The starting design is an antibody Fv directed at a bacterial acylphosphatase. Every structure and outcome here is a prediction, and none rests on a binding measurement.

Target sequence: MTVERKRAQIRIAGKVQGVFFRASAREQARARNLGGWVRNNPDGTVEAVLEGPADDVEEVVEWAHHGPKAAQVDDIDVQWMDPKGDVQTFEVRR

Starting design: VH: QVQLQQSGAELMKPGASVKISCKATGYTFTDNYMEWVKQRPGHGLEWIGEINMYNGGANYNEKFKGKATFTADTSSNTAYMQLSSLTSEDSAVYYCARLEIDPPPYPGYWGQGTSVTVSS VL: DIKMTQSPSSMYASLGERVTITCKASQDVGFLVSWFQQKPGKSPKTLIYRTSKLADGVPSRFSGSGSGQDYSLTISSLEYEDMGIYYCLQRKVKSYTFGSGTKLEIK

Here is the predicted structure of the unmutated complex.
């Protein structure tokens, strides 16, 4: 059986910076051995890329609709795309 | 055992306001959201919005902005929804549902529903 | 808002029969679809989340599948206790939206 792989790029808006969102996202992604990254954008959003087995990527994207308890997620934009194979580990950027 | 207990049925006049409560009991402390859902005969279910029980932040379905207002009392695990300027369109059963933040985030517990009837 | 078009609106089926209910989203909802059961006079109950994952305590005869805009709920062998109304829900975009429901009755 071949495990389907997916890539998601997400942008999360709301009270999402200064609430441990990046650290929490890394924890979620690394628990599932996903590749990618997460960063704070200057406009106050959090942006992430997640790549790996489809079920695991979907689970982390689902989590990101609410994020860690101190966050208030107002909106999330999710773009699904084909895997690129350019991310091997999950890192916090900037 | 977790239960969500909602306040009782309300018979209201047009133009009035009503406040519905939803209290979680039998629950160990965890972080969560409370979702609110409207059900009218012939209209199925409508998502009204959600409130973060940790910080009181709320998201509303655009359709219900100005109609519904959520508040939370984090010390008693009780969520509230106020419906303002009631009309016959607001006659419905209203449910609260508890959404756990830890994966998997789905509403595992539902209140029993509160019937609101707005008389003509 | 994303419209969830649910089919059929009602159906009759026999005990032991395989039952399938479908939802079509007006746009790609990225697997973020849930299914609910509501029995007469009761609150809704979550059956399936994220397309195919069973909620705690849900019997294994329930399953979900789909991708993109097209999703389904299947009951592999209908039991008497499965009578009720079934709803899909998309959770990709807040203002989450439900399908209109499918009433399942047993002959």
């Amino acid at each position: 059986m071949t495990v389907e792989r997916k890539r998601a790029q997400i942008r999360i808006a709301g009270k999402v910076q200064g609430v441990f969102f990046r650290a929490s996202a890394r924890e979620q992604a690394r628990a599932r051995n996903l590749g990618g990254w997460v960063r704070n954008n200057p406009d106050g959003t959090v942006e992430a890329v997640l790549e790996g087995p489809a079920d695991d990527v979907e689970e982390v994207v689902e989590w990101a609709h609410h994020g860690p308890k101190a966050a208030q997620v107002d909106d999330i934009d999710v773009q699904w795309m084909d895997p690129k194979g350019d991310v091997q580990t999950f890192e916090v950027r900037r | 055992q977790v239960q969500l207990q909602q306040s009782g049925a309300e018979l209201m006049k047009p133009g009035a306001s009503v406040k519905i409560s939803c209290k979680a009991t039998g629950y160990t402390f965890t972080d969560n959201y409370m979702e609110w859902v409207k059900q009218r005969p012939g209209h199925g279910l409508e998502w009204i919005g959600e409130i973060n029980m940790y910080n009181g932040g709320a998201n509303y379905n655009e359709k219900f902005k100005g109609k519904a207002t959520f508040t939370a009392d984090t010390s008693s695990n009780t969520a509230y929804m106020q419906l303002s300027s009631l009309t016959s369109e607001d006659s419905a059963v209203y449910y609260c549902a508890r959404l756990e933040i830890d994966p998997p985030p789905y509403p595992g517990y539902w209140g029993q529903g509160t019937s609101v009837t707005v008389s003509s | 808002d994303i419209k969830m078009t649910q089919s059929p609106s009602s159906m009759y089926a026999s005990l032991g029969e395989r039952v399938t209910i479908t939802c079509k989203a007006s746009q790609d909802v990225g697997f973020l679809v849930s299914w609910f059961q509501q029995k007469p006079g009761k609150s809704p109950k979550t059956l399936i989340y994220r397309t195919s994952k069973l909620a705690d305590g849900v019997p294994s005869r329930f399953s979900g599948s789909g991708s993109g805009q097209d999703y389904s709920l299947t009951i592999s062998s209908l039991e008497y206790e499965d009578m009720g109304i079934y709803y899909c829900l998309q959770r990709k975009v807040k203002s989450y939206t439900f399908g209109s429901g499918t009433k399942l009755e047993i002959k």

Binder residues carry H: or L: for the heavy or light chain, and target residues have no prefix. Numbering is sequential along each chain, with no antibody scheme applied.

The Fv sits over a target helix and the loop and strand that follow it. On the acidic part of the helix, L:Arg50 forms salt bridges with Asp55, Glu58 and Glu62, and L:Lys53 also pairs with Asp55. L:Phe31, L:Leu32, H:Pro103 and H:Pro105 pack along the same helix. At its end, H:Tyr33, H:Glu50 and H:Leu99 surround His66, while CDR-L3 hydrogen-bonds to His65 and the Val73 backbone. H:Asp31, H:Asn52, H:Tyr54 and H:Ile101 meet the loop around Lys69. Each candidate is built from the current lead, initially this design, and compared with it.

## Candidate 1

L:Leu32Trp with L:Tyr96Trp is predicted to bind far worse. In the current lead, L:Leu32 packs against Glu62 and L:Tyr96 only grazes His65 and His66. The variant has no reliable pose, so its contacts cannot be read. Two added indole rings may crowd the helix, but the pair does not show whether either is tolerable alone.

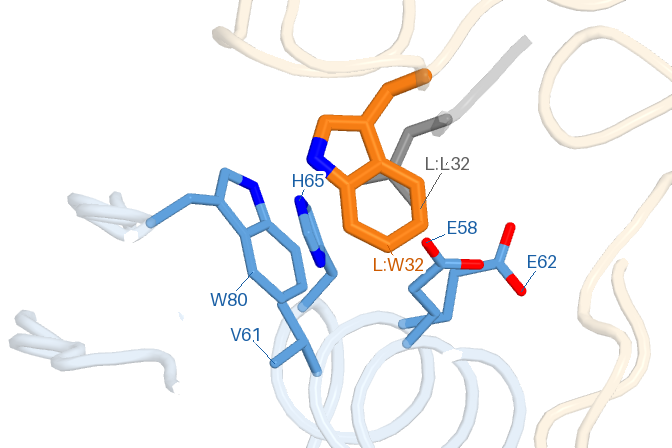
L:Leu32Trp near Glu58, Val61, Glu62 and His65, with the old side chain gray, the new one orange and target residues blue. Dashes in these pictures mark polar contacts in a single prediction; the text follows the consensus of the predictions, so the two can differ.

## Candidate 2

With L:Gly30Lys, predicted binding is much weaker. The glycine in CDR-L1 lies at the rim, just brushing Trp80, and the lysine variant cannot be placed with confidence. As the only mutation, it accounts for the loss. A long cationic side chain may be unwelcome here, with the target's Lys6 lying against the same loop.

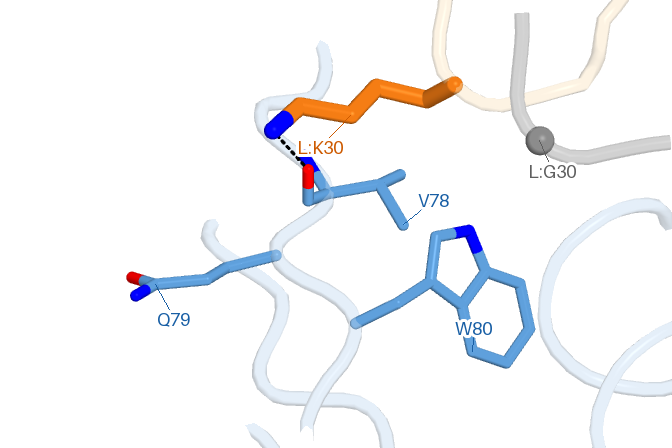
L:Gly30Lys beside Val78, Gln79 and Trp80.

## Candidate 3

Combining H:Tyr33Gly and L:Lys94Ser is predicted to destabilize the complex severely. The tyrosine ring rests on His66, and the lysine hydrogen-bonds to the backbone of His65 and Val73. Glycine has nothing to pack with, and serine is probably too short to reach those backbone groups. No dependable pose emerges.

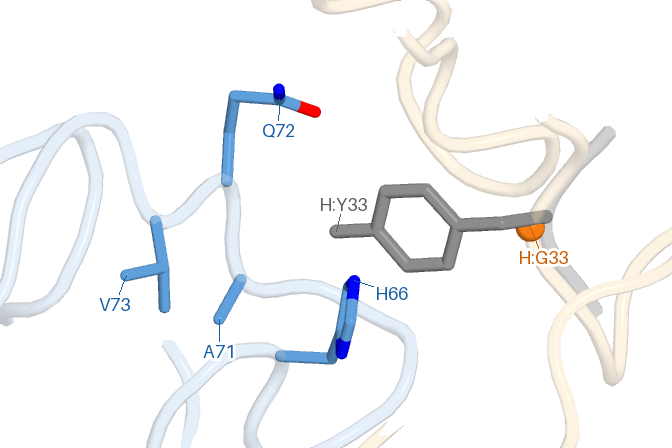
H:Tyr33Gly laid onto the earlier design's pose, with His66, Ala71, Gln72 and Val73.

## Candidate 4

L:Phe31Val with L:Leu32Trp is predicted to bind better. Valine keeps the phenylalanine's contact with Glu58 and gives up the one with Lys6. Where leucine packed only on Glu62, tryptophan spreads across Val61, Glu62 and His65. Elsewhere, H:Ile101 stops packing on Lys69, L:Arg50 stops packing on Glu62, and the L:Arg91 backbone loses its hydrogen bond to His65.

Broader coverage of the helix plausibly outweighs these losses, though neither mutation is tested alone. Candidate 1 had the same tryptophan, so its result may reflect L:Tyr96Trp or crowding by the retained L:Phe31. This design becomes the current lead.

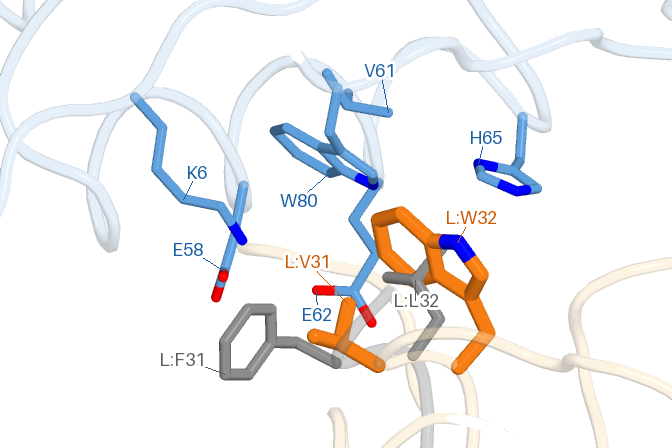
L:Phe31Val and L:Leu32Trp with Lys6, Glu58, Val61, Glu62 and His65.

## Candidate 5

Predicted binding is weaker with H:Asp31Glu and L:Tyr49His. In the current lead, H:Asp31 has only marginal contact with Lys69, whereas the longer glutamate packs against it and forms a salt bridge. Framework position L:49 skims Glu62 as either tyrosine or histidine. These contacts do not explain the decline, and both mutations are dropped.

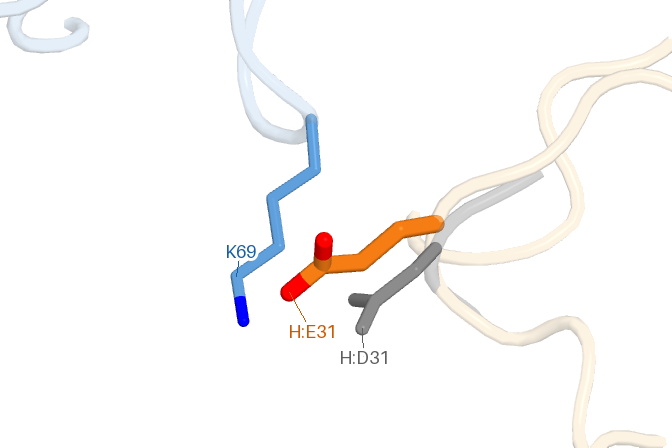
H:Asp31Glu next to Lys69.

## Candidate 6

H:Asp31Pro and H:Tyr33His together are predicted to bind much worse, and the pose becomes uncertain. Proline removes the negative charge near Lys69 and constrains the CDR-H1 backbone. Histidine offers His66 a smaller, more polar ring than tyrosine does. Either change could be responsible.

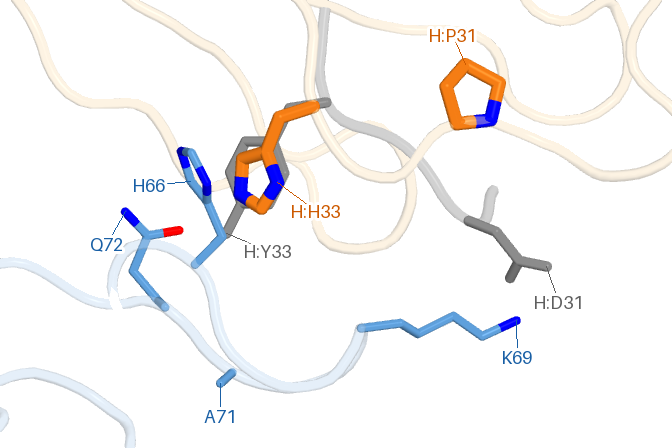
H:Asp31Pro and H:Tyr33His with His66, Lys69, Ala71 and Gln72.

## Candidate 7

The pair H:Gly57Phe and L:Arg91Asn is predicted to destabilize the complex greatly. The original residues make only slight contact, glycine with Gln72 and arginine with His65, and the variant has no well-defined pose. A rigid ring might fit poorly beside the strand, or the arginine might support CDR-L3, but the contacts settle neither idea.

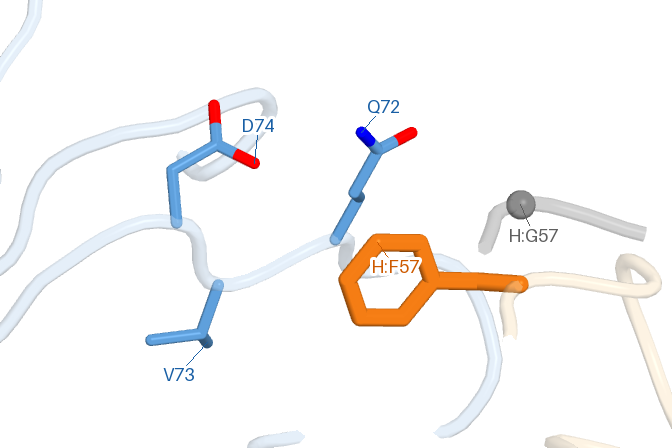
H:Gly57Phe beside Gln72, Val73 and Asp74.

## Candidate 8

H:Asn55Asp plus L:Tyr49Leu makes predicted binding far weaker. In the current lead, the asparagine hydrogen-bonds to the backbone of Ala70 and Ala71, while the tyrosine sits at the edge of Glu62. Aspartate is similar in shape to asparagine but cannot donate a hydrogen bond to a backbone carbonyl. That may matter, although the variant's placement is unreliable and the leucine could contribute.

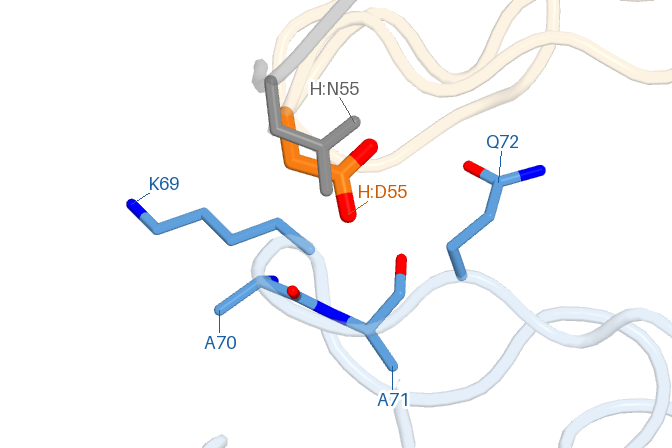
H:Asn55Asp laid onto the earlier design's pose, with Lys69, Ala70, Ala71 and Gln72.

## Candidate 9

A design carrying H:Ala58Gln and L:Arg50His is predicted to bind far worse. The alanine hardly meets Gln72, but the arginine packs on Glu58 and Glu59 and forms salt bridges with Glu58 and Glu62. Histidine is shorter and mostly neutral, so lost charge pairing is a likely reason that no convincing pose is found.

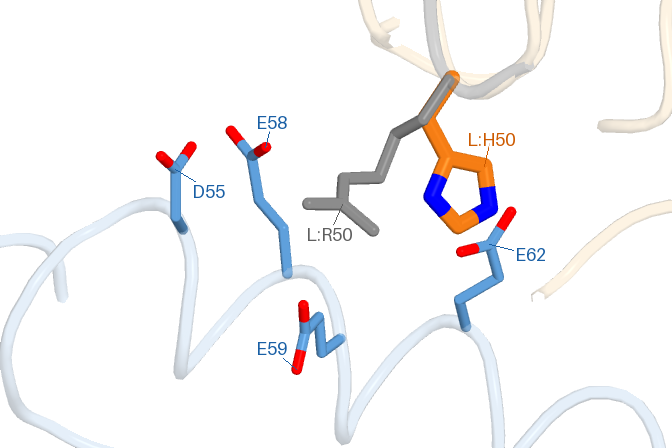
L:Arg50His laid onto the earlier design's pose, with Asp55, Glu58, Glu59 and Glu62.

## Candidate 10

H:Thr30Asp with L:Lys94Gly gives much weaker predicted binding. The threonine has no lasting contact with the target, while glycine removes the side chain that reaches the His65 and Val73 backbone. The pose is unresolved. Together with candidate 3, this suggests that the lysine matters, though both tests include another mutation.

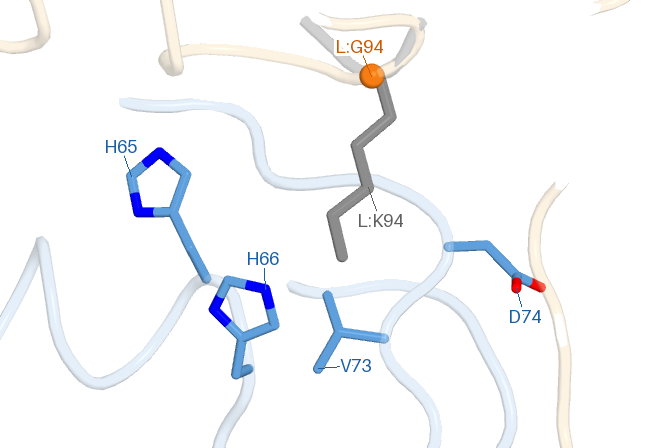
L:Lys94Gly laid onto the earlier design's pose, with His65, His66, Val73 and Asp74.

## Candidate 11

L:Arg50Ile and L:Tyr96Met are predicted to destabilize the complex sharply, leaving no trustworthy pose. Isoleucine would put a branched hydrocarbon among the glutamates that arginine pairs with. The tyrosine has little contact with His66, although it could help shape the binding surface in ways that methionine cannot.

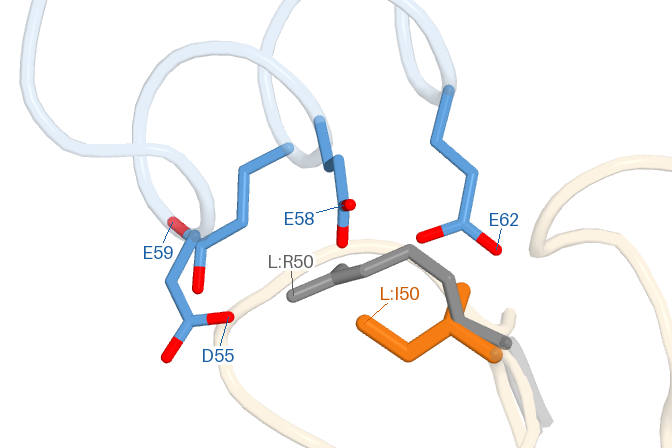
L:Arg50Ile laid onto the earlier design's pose, with Asp55, Glu58, Glu59 and Glu62.

## Candidate 12

On its own, H:Tyr54Ser is predicted to bind worse. Tyrosine covers Lys69 and Ala70, whereas serine packs only on Lys69. New hydrogen bonds appear from H:Asn55 to the Lys69 backbone and from H:Asn59 to Gln72, but they do not make up the difference. The ring's broad contact with this loop seems to be worth more.

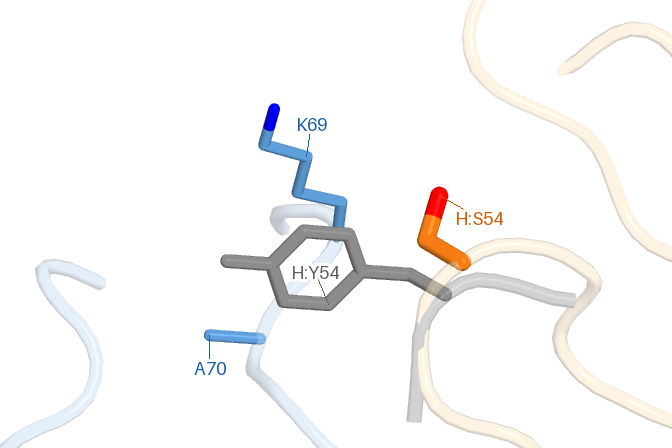
H:Tyr54Ser against Lys69 and Ala70.

## Candidate 13

With H:Gly57Leu and L:Gly30Asp, predicted binding is stronger. Both glycines had little or no target contact. Leucine now packs on Gln72 and hydrogen-bonds to it through its own backbone, while aspartate packs on Trp80 and forms a hydrogen bond, presumably with the indole NH. H:Asn59 trades its bond to the Val73 backbone for bonds to Gln72 and Asp74, and H:Ile101 regains Lys69.

The interface grows at both rims, so the credit cannot be divided. A short acid may suit L:30 better than the lysine of candidate 2. Both mutations enter the current lead.

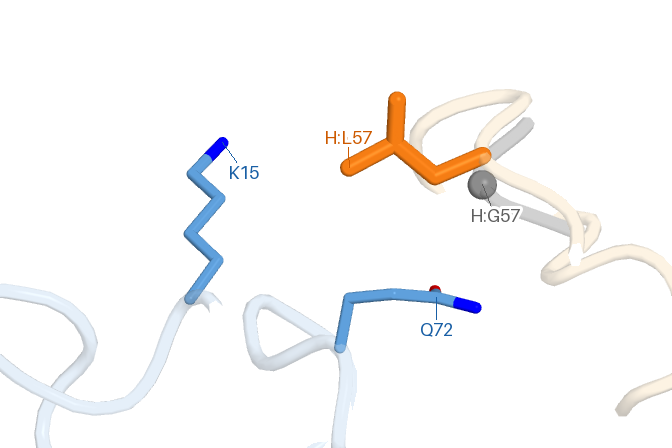
H:Gly57Leu with Lys15 and Gln72.

## Candidate 14

H:Tyr33Phe paired with L:Arg50Ser is predicted to bind much worse. Phenylalanine keeps a ring for His66 but lacks the hydroxyl. Serine cannot replace the arginine's salt bridges, which in the current lead span Asp55, Glu58 and Glu62. That is the larger chemical change, but with the pose in doubt and no separate test, the phenylalanine cannot be cleared.

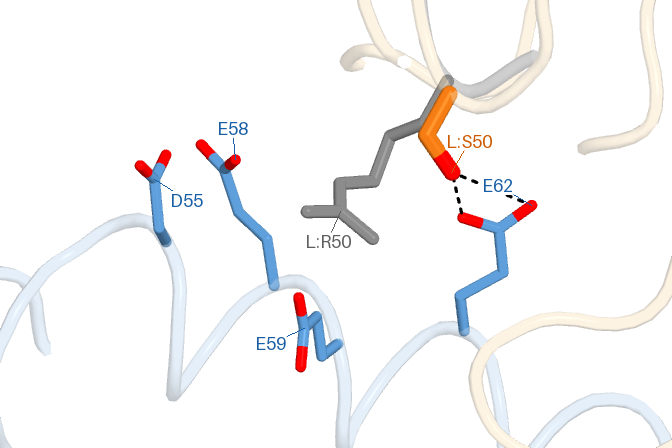
L:Arg50Ser facing Asp55, Glu58, Glu59 and Glu62.

## Candidate 15

Predicted binding is far weaker for H:Tyr54Arg with H:Pro103Asp, and no clear pose is obtained. The tyrosine packs on Lys69 and Ala70, and the proline on Glu59 and Trp63. Each replacement would bring like charges together, arginine by Lys69 and aspartate by Glu59, so repulsion may compound the loss of packing.

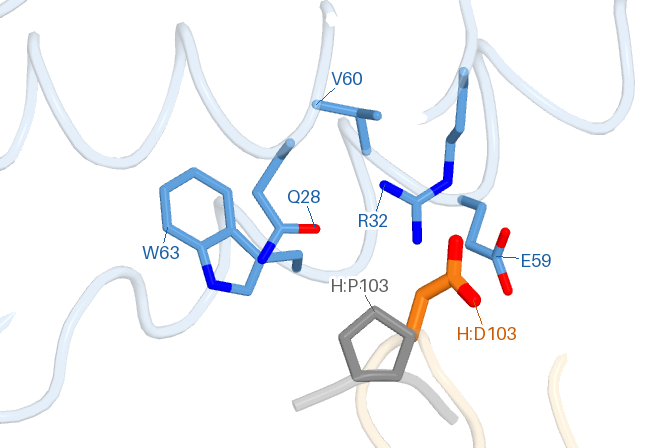
H:Pro103Asp laid onto the earlier design's pose, with Gln28, Arg32, Glu59 and Trp63.

## Candidate 16

H:Asn52Arg and L:Arg50Lys are predicted to destabilize the complex substantially. The compact asparagine hydrogen-bonds to Gln72 and the backbone of Lys69 and Ala71, in a space that may be too tight for arginine. Lysine keeps the charge at L:50 but lacks the broad guanidinium group that can bridge several carboxylates. The binding geometry is uncertain, and either mutation could be the cause.

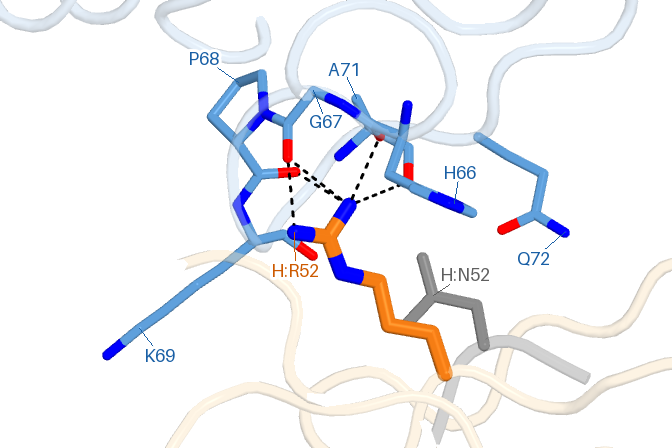
H:Asn52Arg among His66, Lys69, Ala71 and Gln72.

## Candidate 17

The single mutation H:Pro105Ile is predicted to bind far better. Proline packs on Glu62 alone, while isoleucine keeps that contact and adds Trp63. Nearby, H:Asp102 gains a hydrogen bond to Gln28, and elsewhere H:Asn59 loses its bond to Asp74. The branched nonpolar side chain probably fits well against the indole, and removing proline may also let CDR-H3 settle differently. The current lead takes on this mutation.

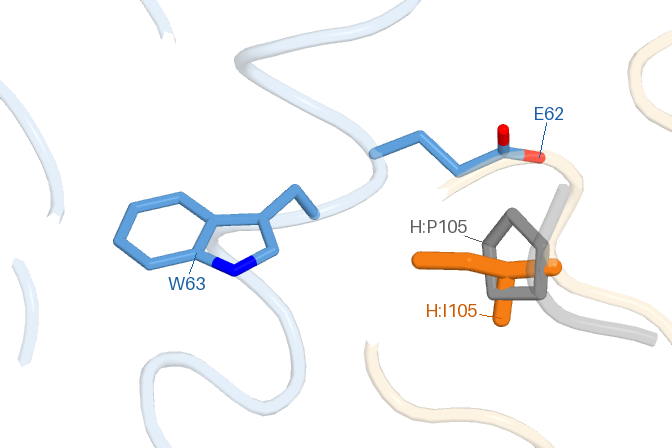
H:Pro105Ile against Glu62 and Trp63.

## Candidate 18

With H:Asn52Gly and L:Trp32Arg, predicted binding is much weaker. Glycine loses all of the asparagine's hydrogen bonds. Arginine forms a salt bridge with Glu62 and both packs on and hydrogen-bonds to His65, but gives up the tryptophan's packing on Glu58 and Val61. H:Asn55 shifts its bond from the Ala70 backbone to that of Lys69, H:Leu99 leaves His66, and L:Arg50 loses Asp55. The new polar contacts apparently cannot offset losses spread so widely.

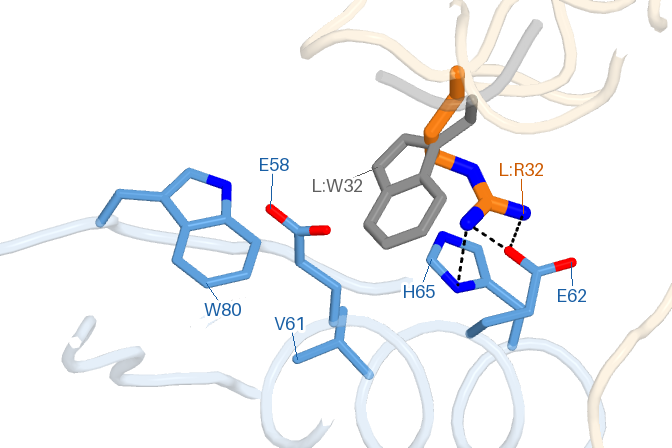
L:Trp32Arg with Glu58, Val61, Glu62 and His65.

## Final design

The best design overall is candidate 17, which carries H:Gly57Leu, H:Pro105Ile, L:Gly30Asp, L:Phe31Val and L:Leu32Trp. It is predicted to bind far better than the start, with a confidently modelled interface.

Final sequence: VH: QVQLQQSGAELMKPGASVKISCKATGYTFTDNYMEWVKQRPGHGLEWIGEINMYNGLANYNEKFKGKATFTADTSSNTAYMQLSSLTSEDSAVYYCARLEIDPPIYPGYWGQGTSVTVSS VL: DIKMTQSPSSMYASLGERVTITCKASQDVDVWVSWFQQKPGKSPKTLIYRTSKLADGVPSRFSGSGSGQDYSLTISSLEYEDMGIYYCLQRKVKSYTFGSGTKLEIK

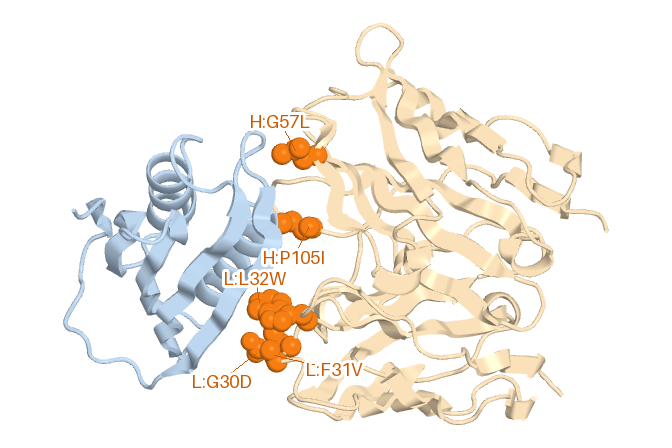
The final complex, with the target pale blue, the binder pale orange and side chains that differ from the start as orange spheres.

## What the target wants

The predictions favor broad packing along the helix. The clearest support is for isoleucine at H:105, against Glu62 and Trp63. Tryptophan at L:32, accompanied by valine at L:31, covers the stretch from Glu58 to His65, and H:Pro103 covers Glu59 and Trp63. The acidic patch appears to want arginine at L:50, with L:Lys53 beside it. Every replacement of that arginine is predicted to bind far worse, though always alongside a second mutation.

Around His66, the favored design keeps H:Tyr33, H:Glu50 and H:Leu99. The following loop and strand suit an aromatic ring at H:54, neutral amides at H:52 and H:55, and the long reach of L:Lys94 to the Val73 backbone. At the rims, leucine at H:57 on Gln72 and aspartate at L:30 on Trp80 are favored as a pair.

The predictions argue against lysine at L:30 and serine at H:54. Less directly, they discourage stripping side chains that bond to the target backbone, placing like charges by Glu59 or Lys69, and assuming that an added salt bridge will compensate for changes elsewhere.